Target, an HI0074 family nucleotidyltransferase substrate binding protein from Eubacteriales: MKKYENFCKALGNLKIGTQLEPPYTIVEQTGIVGLFEICFEQSWKLMKELLELHGRHEASSGSPRQIIKIAFQSGMITDEDAWLELLEVRNLLAHTYSDEQTLDSIRKIKADFVSVFEKLKNEIDDNWLL

Starting nanobody, numbered sequentially along the chain: QVQLQESGGGLVQAGGSLRLSCTYSGQLIGVGYMGWFRQAPGKERETVATIKRFNGRTQYADAVKGRFTISRDNAKDTVYLEMNSLKPEDTAVYYCASLRNTDGELIPLNWGQGTQVTVSS

Here is the predicted structure of the unmutated complex.
Amino acid sequence: MKKYENFCKALGNLKIGTQLEPPYTIVEQTGIVGLFEICFEQSWKLMKELLELHGRHEASSGSPRQIIKIAFQSGMITDEDAWLELLEVRNLLAHTYSDEQTLDSIRKIKADFVSVFEKLKNEIDDNWLL
Amino acid sequence: QVQLQESGGGLVQAGGSLRLSCTYSGQLIGVGYMGWFRQAPGKERETVATIKRFNGRTQYADAVKGRFTISRDNAKDTVYLEMNSLKPEDTAVYYCASLRNTDGELIPLNWGQGTQVTVSS
Repeated sequence: MKKYENFCKALGNLKIGTQLEPPYTIVEQTGIVGLFEICFEQSWKLMKELLELHGRHEASSGSPRQIIKIAFQSGMITDEDAWLELLEVRNLLAHTYSDEQTLDSIRKIKADFVSVFEKLKNEIDDNWLL
Repeated sequence: QVQLQESGGGLVQAGGSLRLSCTYSGQLIGVGYMGWFRQAPGKERETVATIKRFNGRTQYADAVKGRFTISRDNAKDTVYLEMNSLKPEDTAVYYCASLRNTDGELIPLNWGQGTQVTVSS
């Protein structure tokens, strides 16, 4: 499954990037943020495709927020609020260059968001591939 | 709604063979596994065999290893249990179930009605 492979690659790259320690260069900051943005994009598109394949046809026209809701209702994710925070941070990073906001987002990516993606990967590996 | 229906049970002599089938209908949402369970009179229901839908990886109870084979045909929405070298101890109602892995444990979600297997000595 192409989207599964894309998500796994994006998550792997993000995990490598989050091994970097502060203080960050501007290239390192941009790299971690970019890797997070790619990983988020691949994750919700993968969820969308899997939900469609499993018969949740309302996912076919869903926004990222709608896909998160359907995924929660379907048991693919267990923490809807964590995923809504992922979306919120992704949206923040699309339009900001504030050093303080970027560093706060990187802290959340390293402390919380990588494990949220990993939990999704484990759930998909166990129950959603056909 | 998901429905599971077993068939192929019956009476057979010790040393004989049977093939059970389980056909499922409806959408198996977030269901990674299928399995066969059995319940003998006065005993708790026990796992016999499980199969992962994606790659066909199997697990067996020790009591049936080498004698029973679980398989699946995803195109026909069917799971099989081939039972060979049957023993009187294999006498039970056999149930098909759909399962998901939750926190490292396979949890049954849907059950069939069961099919009786009786092995005479």

All structures and binding changes described here are computed predictions, not laboratory measurements.

## Mutant 1

I29L+G30T+N101R alters three contacts. In CDR1, I29 rests against target W128 and the G30 backbone hydrogen-bonds to target H54; in CDR3, N101 lies against target D126 and bonds through its backbone to target N127. Predicted binding deteriorates sharply, so the starting design remains the incumbent. The complex is too uncertain to show which edit is responsible.

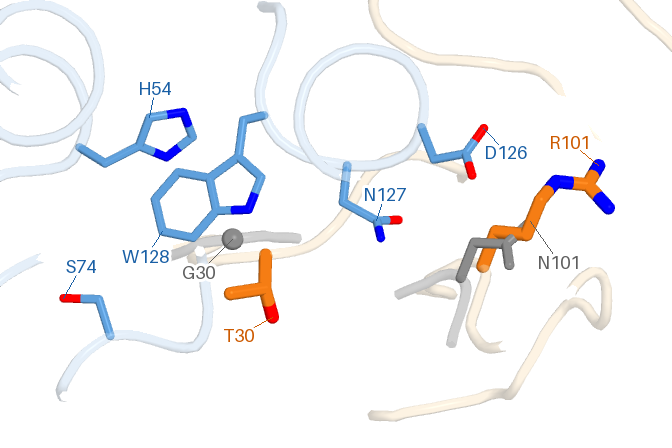
N101R and G30T (old side chains gray, new ones orange) with target H54, S74, D126, N127 and W128 (blue). Dashes in these pictures mark polar contacts in a single prediction; a bond that most other predictions lack is treated as absent in the text.

## Mutant 2

G30Q+R53H+N101D changes the same two backbone-bonded residues and CDR2's R53, which grazes target L130. The mutant is expected to lose much of the incumbent's affinity. No reliable binding mode emerges, though an aspartate beside target D126 could suffer charge repulsion.

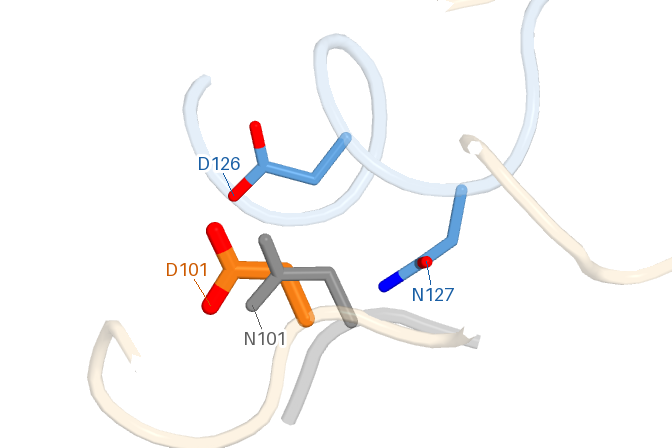
N101D with target D126 and N127.

## Mutant 3

Q27N+L28Y+F54E replaces two CDR1 residues that hydrogen-bond to target H54, and the CDR2 ring lying against target L129 and L130. In silico, affinity falls far below the incumbent's. The new contacts are unresolved, but glutamate is plausibly a poor partner for two nonpolar leucines.

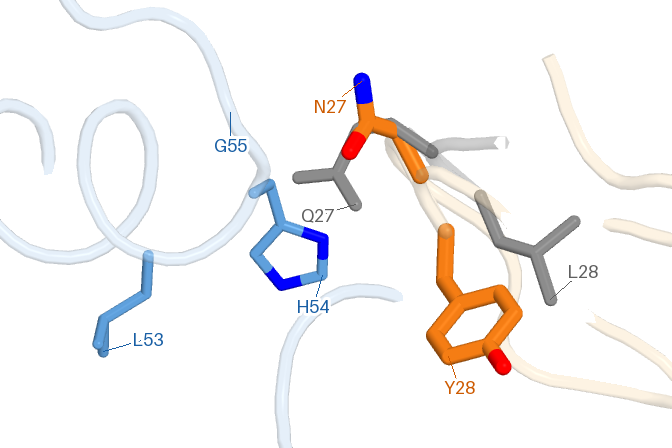
Q27N and L28Y with target L53, H54 and G55.

## Mutant 4

G30A+R100Y edits the glycine bonded to target H54 and the CDR3 arginine that forms a salt bridge with target E123 and leans on N127. For predicted binding, the pair is very harmful. The nanobody cannot be placed reliably; tyrosine's lack of a positive charge for E123 may contribute, as may the methyl added at position 30.

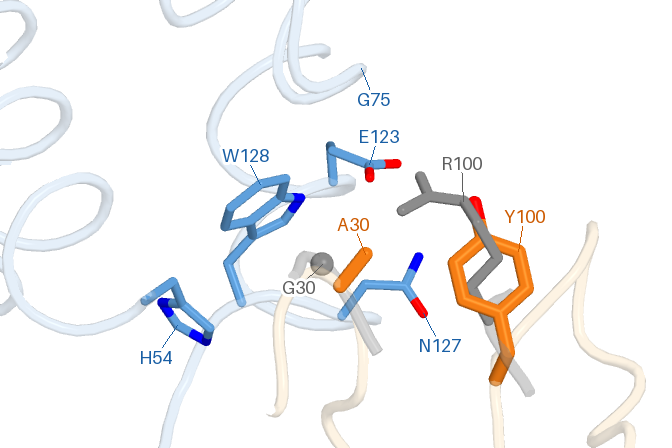
R100Y and G30A with target H54, G75, E123, N127 and W128.

## Mutant 5

G30L+Y33S+R53K changes G30 again, along with CDR1's Y33, which brushes target D126 and N127, and R53, near target L130. Modelled binding deteriorates greatly, leaving no dependable geometry. Since the other two positions make little contact, one possibility is that the loop needs glycine's small size or flexibility.

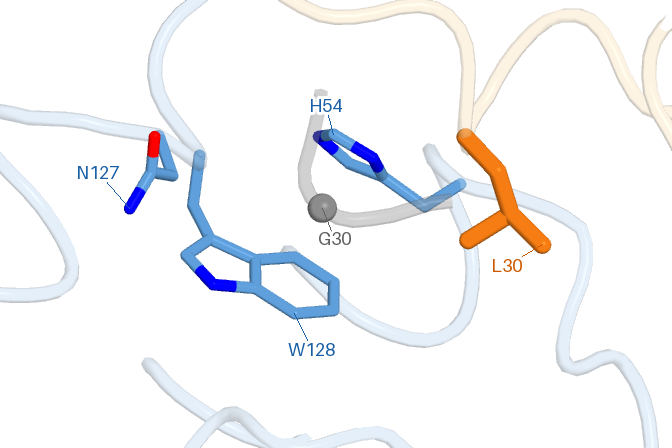
G30L, overlaid on the incumbent's pose, with target H54, N127 and W128.

## Mutant 6

Q27T+V31Y+N101R replaces Q27, which contacts target H54 and G55, CDR1's V31, which skims target N127, and N101, beside target D126 and N127. A large loss of affinity is predicted. R101 preserves the asparagine's contacts and Y31 stays marginal. T27 still touches target H54, but positions 27 and 30 both lose their hydrogen bonds to it, which suggests a disturbed CDR1.

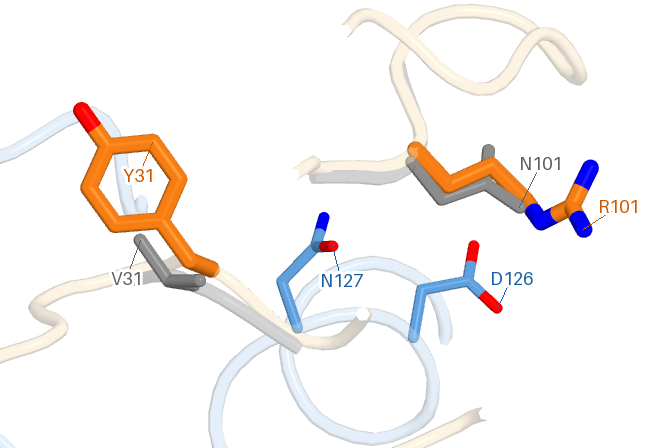
N101R and V31Y with target D126 and N127.

## Mutant 7

G30A+G32R+Y33P falls within CDR1, where G30 bonds to target H54 and the other two lightly touch target D126 and N127. Computed affinity declines steeply relative to the incumbent. No contacts can be assigned, but removing two glycines while adding a proline may reshape the loop unfavorably.

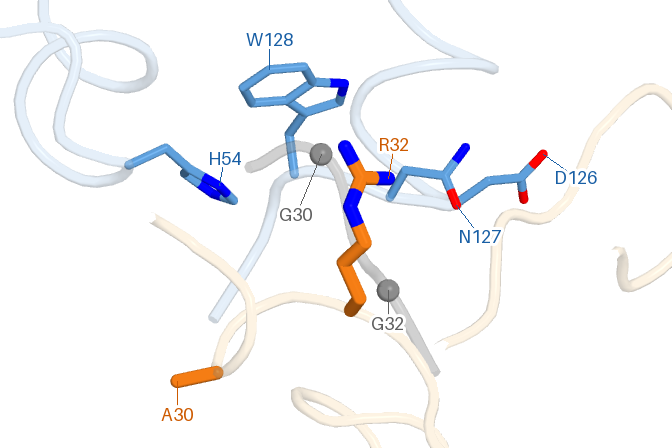
G32R and G30A, overlaid on the incumbent's pose, with target H54, D126, N127 and W128.

## Mutant 8

I29T+Y33N+R53V replaces the isoleucine against target W128 and two peripheral residues, near target D126 and L130 respectively. The combination is highly detrimental to predicted binding. The resulting arrangement is uncertain; the smaller, more polar threonine may cover the tryptophan less well.

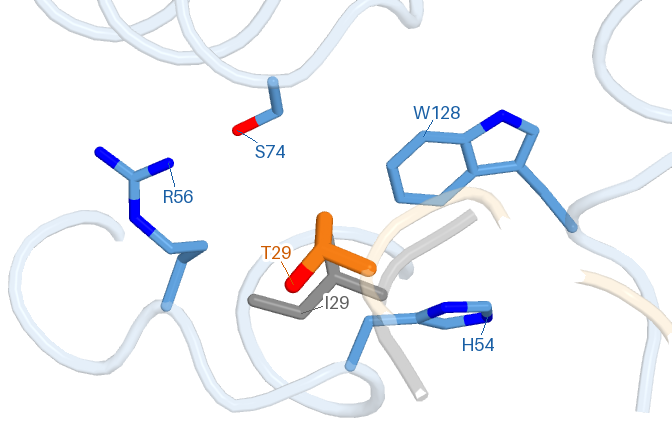
I29T with target H54, R56, S74 and W128.

## Mutant 9

Q27S+G30M+N101H changes two hydrogen-bond partners of target H54 and one of target N127. Predicted binding weakens severely, and the starting design is still the incumbent. Without a trustworthy complex, the contacts cannot explain the loss.

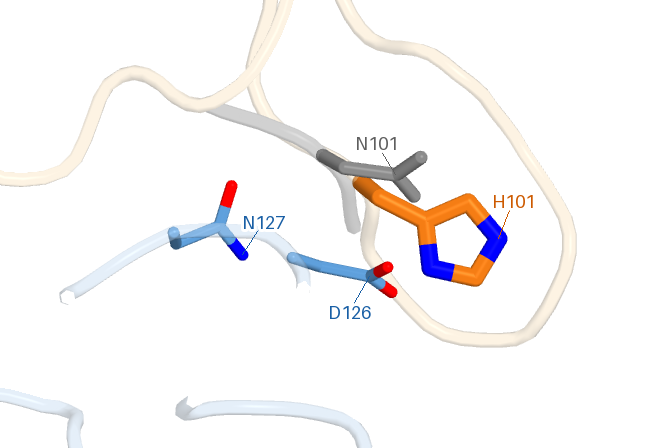
N101H with target D126 and N127.

## Mutant 10

G32P+F54H+N101K edits G32, which only brushes target D126 and N127, F54, against target L129 and L130, and N101, which engages target D126 and N127. The mutant is predicted to gain affinity and becomes the incumbent.

P32 now sits against target N127, binder H54 retains target L130, and K101 keeps the asparagine's contacts. I29 also reaches target R56, while hydrogen bonds from G30 to target H54 and from K52 to target D125 disappear. Proline may steady CDR1 and lysine may complement the acidic D126, but neither effect is isolated.

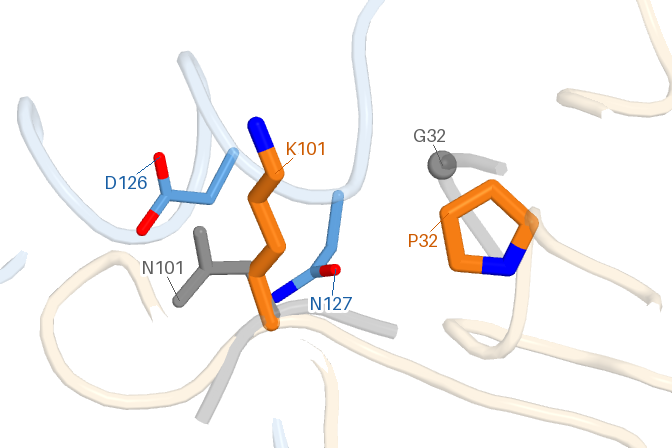
N101K and G32P with target D126 and N127.

## Mutant 11

I29Y+D103T+G104P changes the isoleucine against target R56 and W128, and two CDR3 residues that graze target D126. In silico, affinity improves over the incumbent, and all three edits carry forward.

Y29 keeps both partners and adds target S74. T103 hydrogen-bonds to target D126 through both backbone and side chain, whereas P104 makes no consistent contact. The broader aromatic surface and the exchange of a like charge for a hydroxyl beside D126 are both plausible contributors.

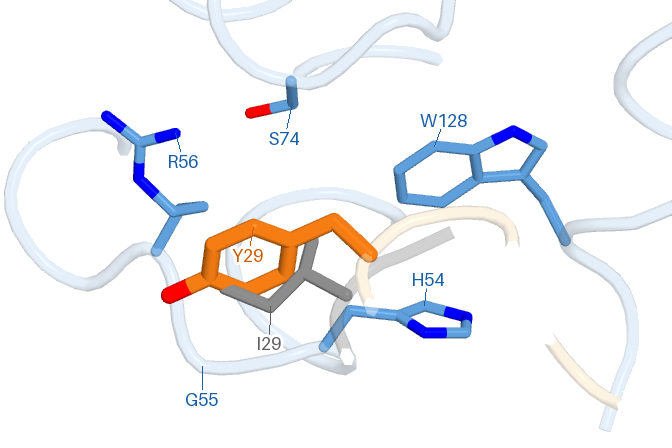
I29Y with target H54, G55, R56, S74 and W128.

## Mutant 12

Y29R+G30Y+P32V replaces the tyrosine spanning target R56, S74 and W128, the glycine now skimming target N127 and W128, and the proline on N127. These edits badly damage predicted binding. The orientation becomes unreliable, perhaps because arginine faces a like charge in target R56 or because CDR1 changes shape.

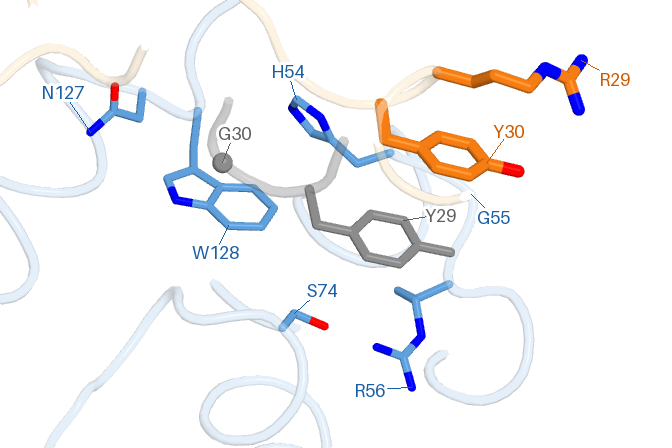
Y29R and G30Y, overlaid on the incumbent's pose, with target H54, G55, R56, S74, N127 and W128.

## Mutant 13

Y29K+G30R+T102I changes the same tyrosine and glycine, plus CDR3's T102, at the edge of target D126. Modelled binding deteriorates drastically. The interface is undefined, but losing the ring and adding two positive charges near target R56 could both be costly.

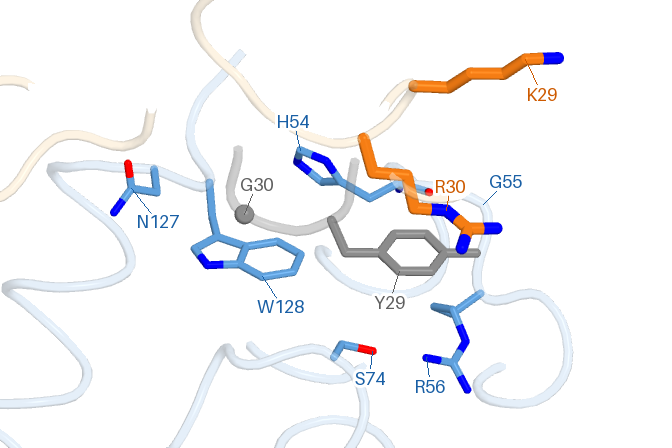
Y29K and G30R, overlaid on the incumbent's pose, with target H54, G55, R56, S74, N127 and W128.

## Mutant 14

P32I+Y33E+T102V replaces the proline on target N127 and two residues that scarcely reach target D126. The mutant is expected to bind far more weakly than the incumbent. Its placement is doubtful; possible causes are the loss of proline's backbone constraint and a new negative charge near D126.

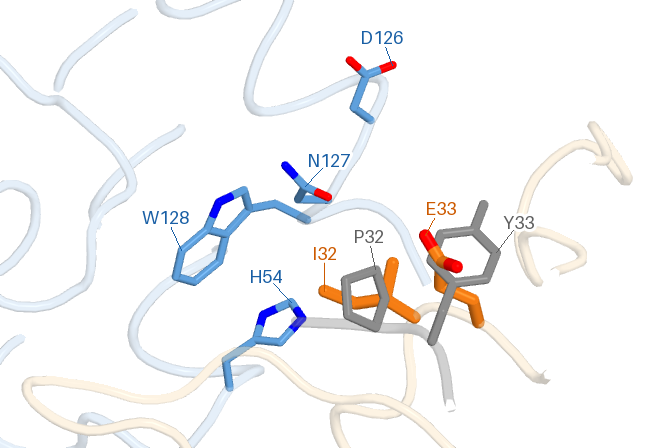
P32I and Y33E with target H54, D126, N127 and W128.

## Mutant 15

Y29E+P32N exchanges the CDR1 rings that rest on target W128 and N127 for polar side chains. Computed affinity drops far below the incumbent's. No credible complex results, which is consistent with at least one of these rings helping to seat the loop.

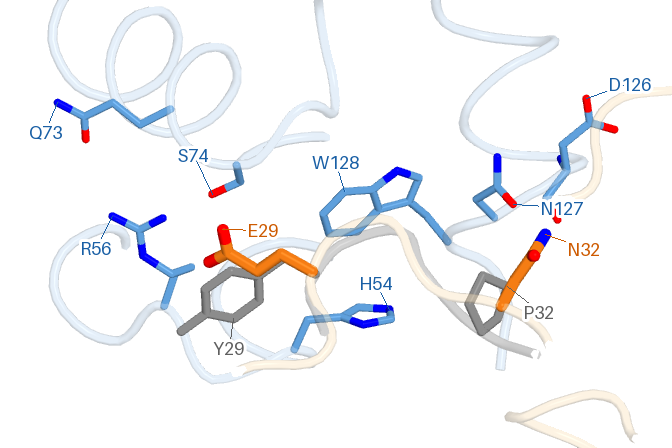
Y29E and P32N, overlaid on the incumbent's pose, with target H54, R56, Q73, S74, D126, N127 and W128.

## Mutant 16

Y29E+G30L+T102R changes the tyrosine on target R56, S74 and W128, its neighboring glycine, and the threonine near target D126. For predicted binding, the set is very harmful. E29 forms a salt bridge with target R56 but gives up S74 and W128, while L30 and R102 make only glancing contacts. The charge pair apparently cannot offset the lost packing, the other edits, or both.

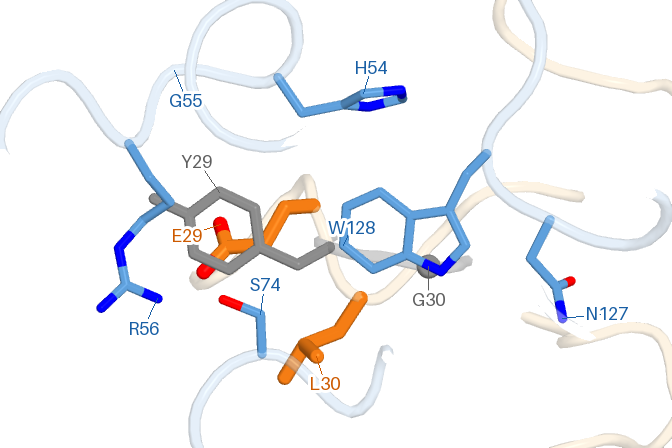
Y29E and G30L with target H54, G55, R56, S74, N127 and W128.

## Mutant 17

Y33I+R100K+T102K edits the arginine paired with target E123 and two residues bordering target D126. Predicted binding deteriorates, though less severely than in the preceding mutant, and the incumbent stands. K100 keeps the salt bridge and the contact with target N127, K102 remains peripheral, and I33 has no stable contact. These small differences do not clearly explain the decline.

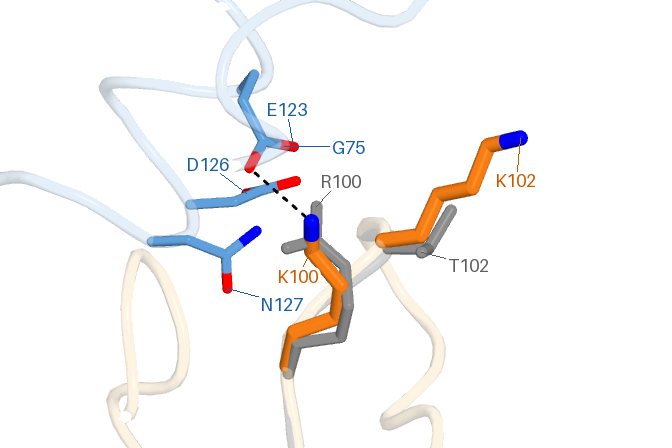
R100K and T102K with target G75, E123, D126 and N127.

## Mutant 18

K52Y+T102H replaces a CDR2 lysine that brushes target L129 and L130, and the threonine near target D126. The mutant is predicted to gain affinity, and both edits are kept. Y52 hydrogen-bonds to the backbone of target L129, and binder H54 gains contact with target H54. H102 remains marginal, so a better seated CDR2 seems the likelier cause, although the edits are not tested separately.

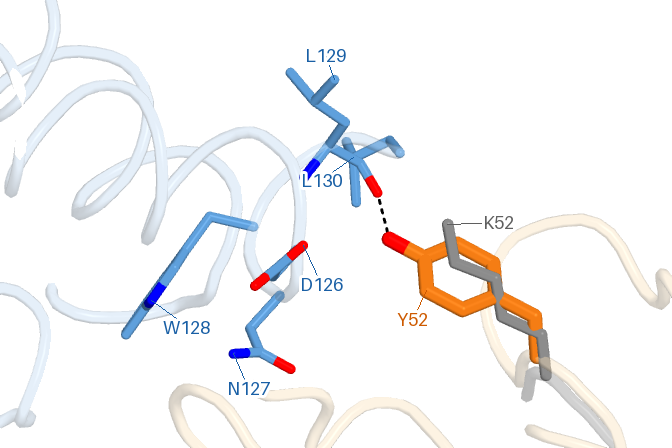
K52Y with target D126, N127, W128, L129 and L130.

## Resulting design and target preferences

Mutant 18 is the best design overall, with a confidently modelled interface and far better predicted binding than the start. It carries I29Y+G32P+K52Y+F54H+N101K+T102H+D103T+G104P.

Final sequence: QVQLQESGGGLVQAGGSLRLSCTYSGQLYGVPYMGWFRQAPGKERETVATIYRHNGRTQYADAVKGRFTISRDNAKDTVYLEMNSLKPEDTAVYYCASLRKHTPELIPLNWGQGTQVTVSS

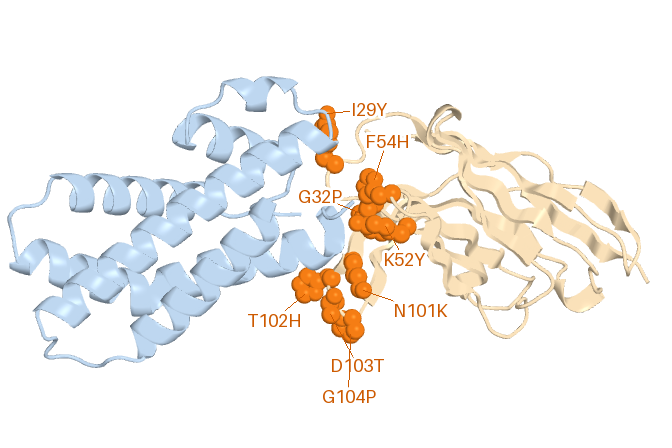
The final complex, with the target pale blue, the binder pale orange and side chains that differ from the start as orange spheres.

The predictions favor a binder that engages the target's C-terminal stretch, E123 to L130, with all three CDRs and also covers target H54, R56 and S74. Because every mutant combines edits, preferences at single positions are inferences.

In CDR1, they favor an aromatic residue at 29, where tyrosine spans target H54, R56, S74 and W128, along with glycine at 30 and proline at 32 against target N127. In CDR2, they favor tyrosine at 52 to bond with the target L129 backbone and histidine at 54 against target H54 and L130. In CDR3, they favor partners for the target's acidic residues: arginine at 100 for E123, and lysine at 101 and threonine at 103 for D126.

The predictions argue against replacing G30, since every mutant that does so fares far worse, even with alanine. They also disfavor charged or small polar residues at 29, giving up P32 or R100, and placing acidic side chains near target D126 or the target's terminal leucines.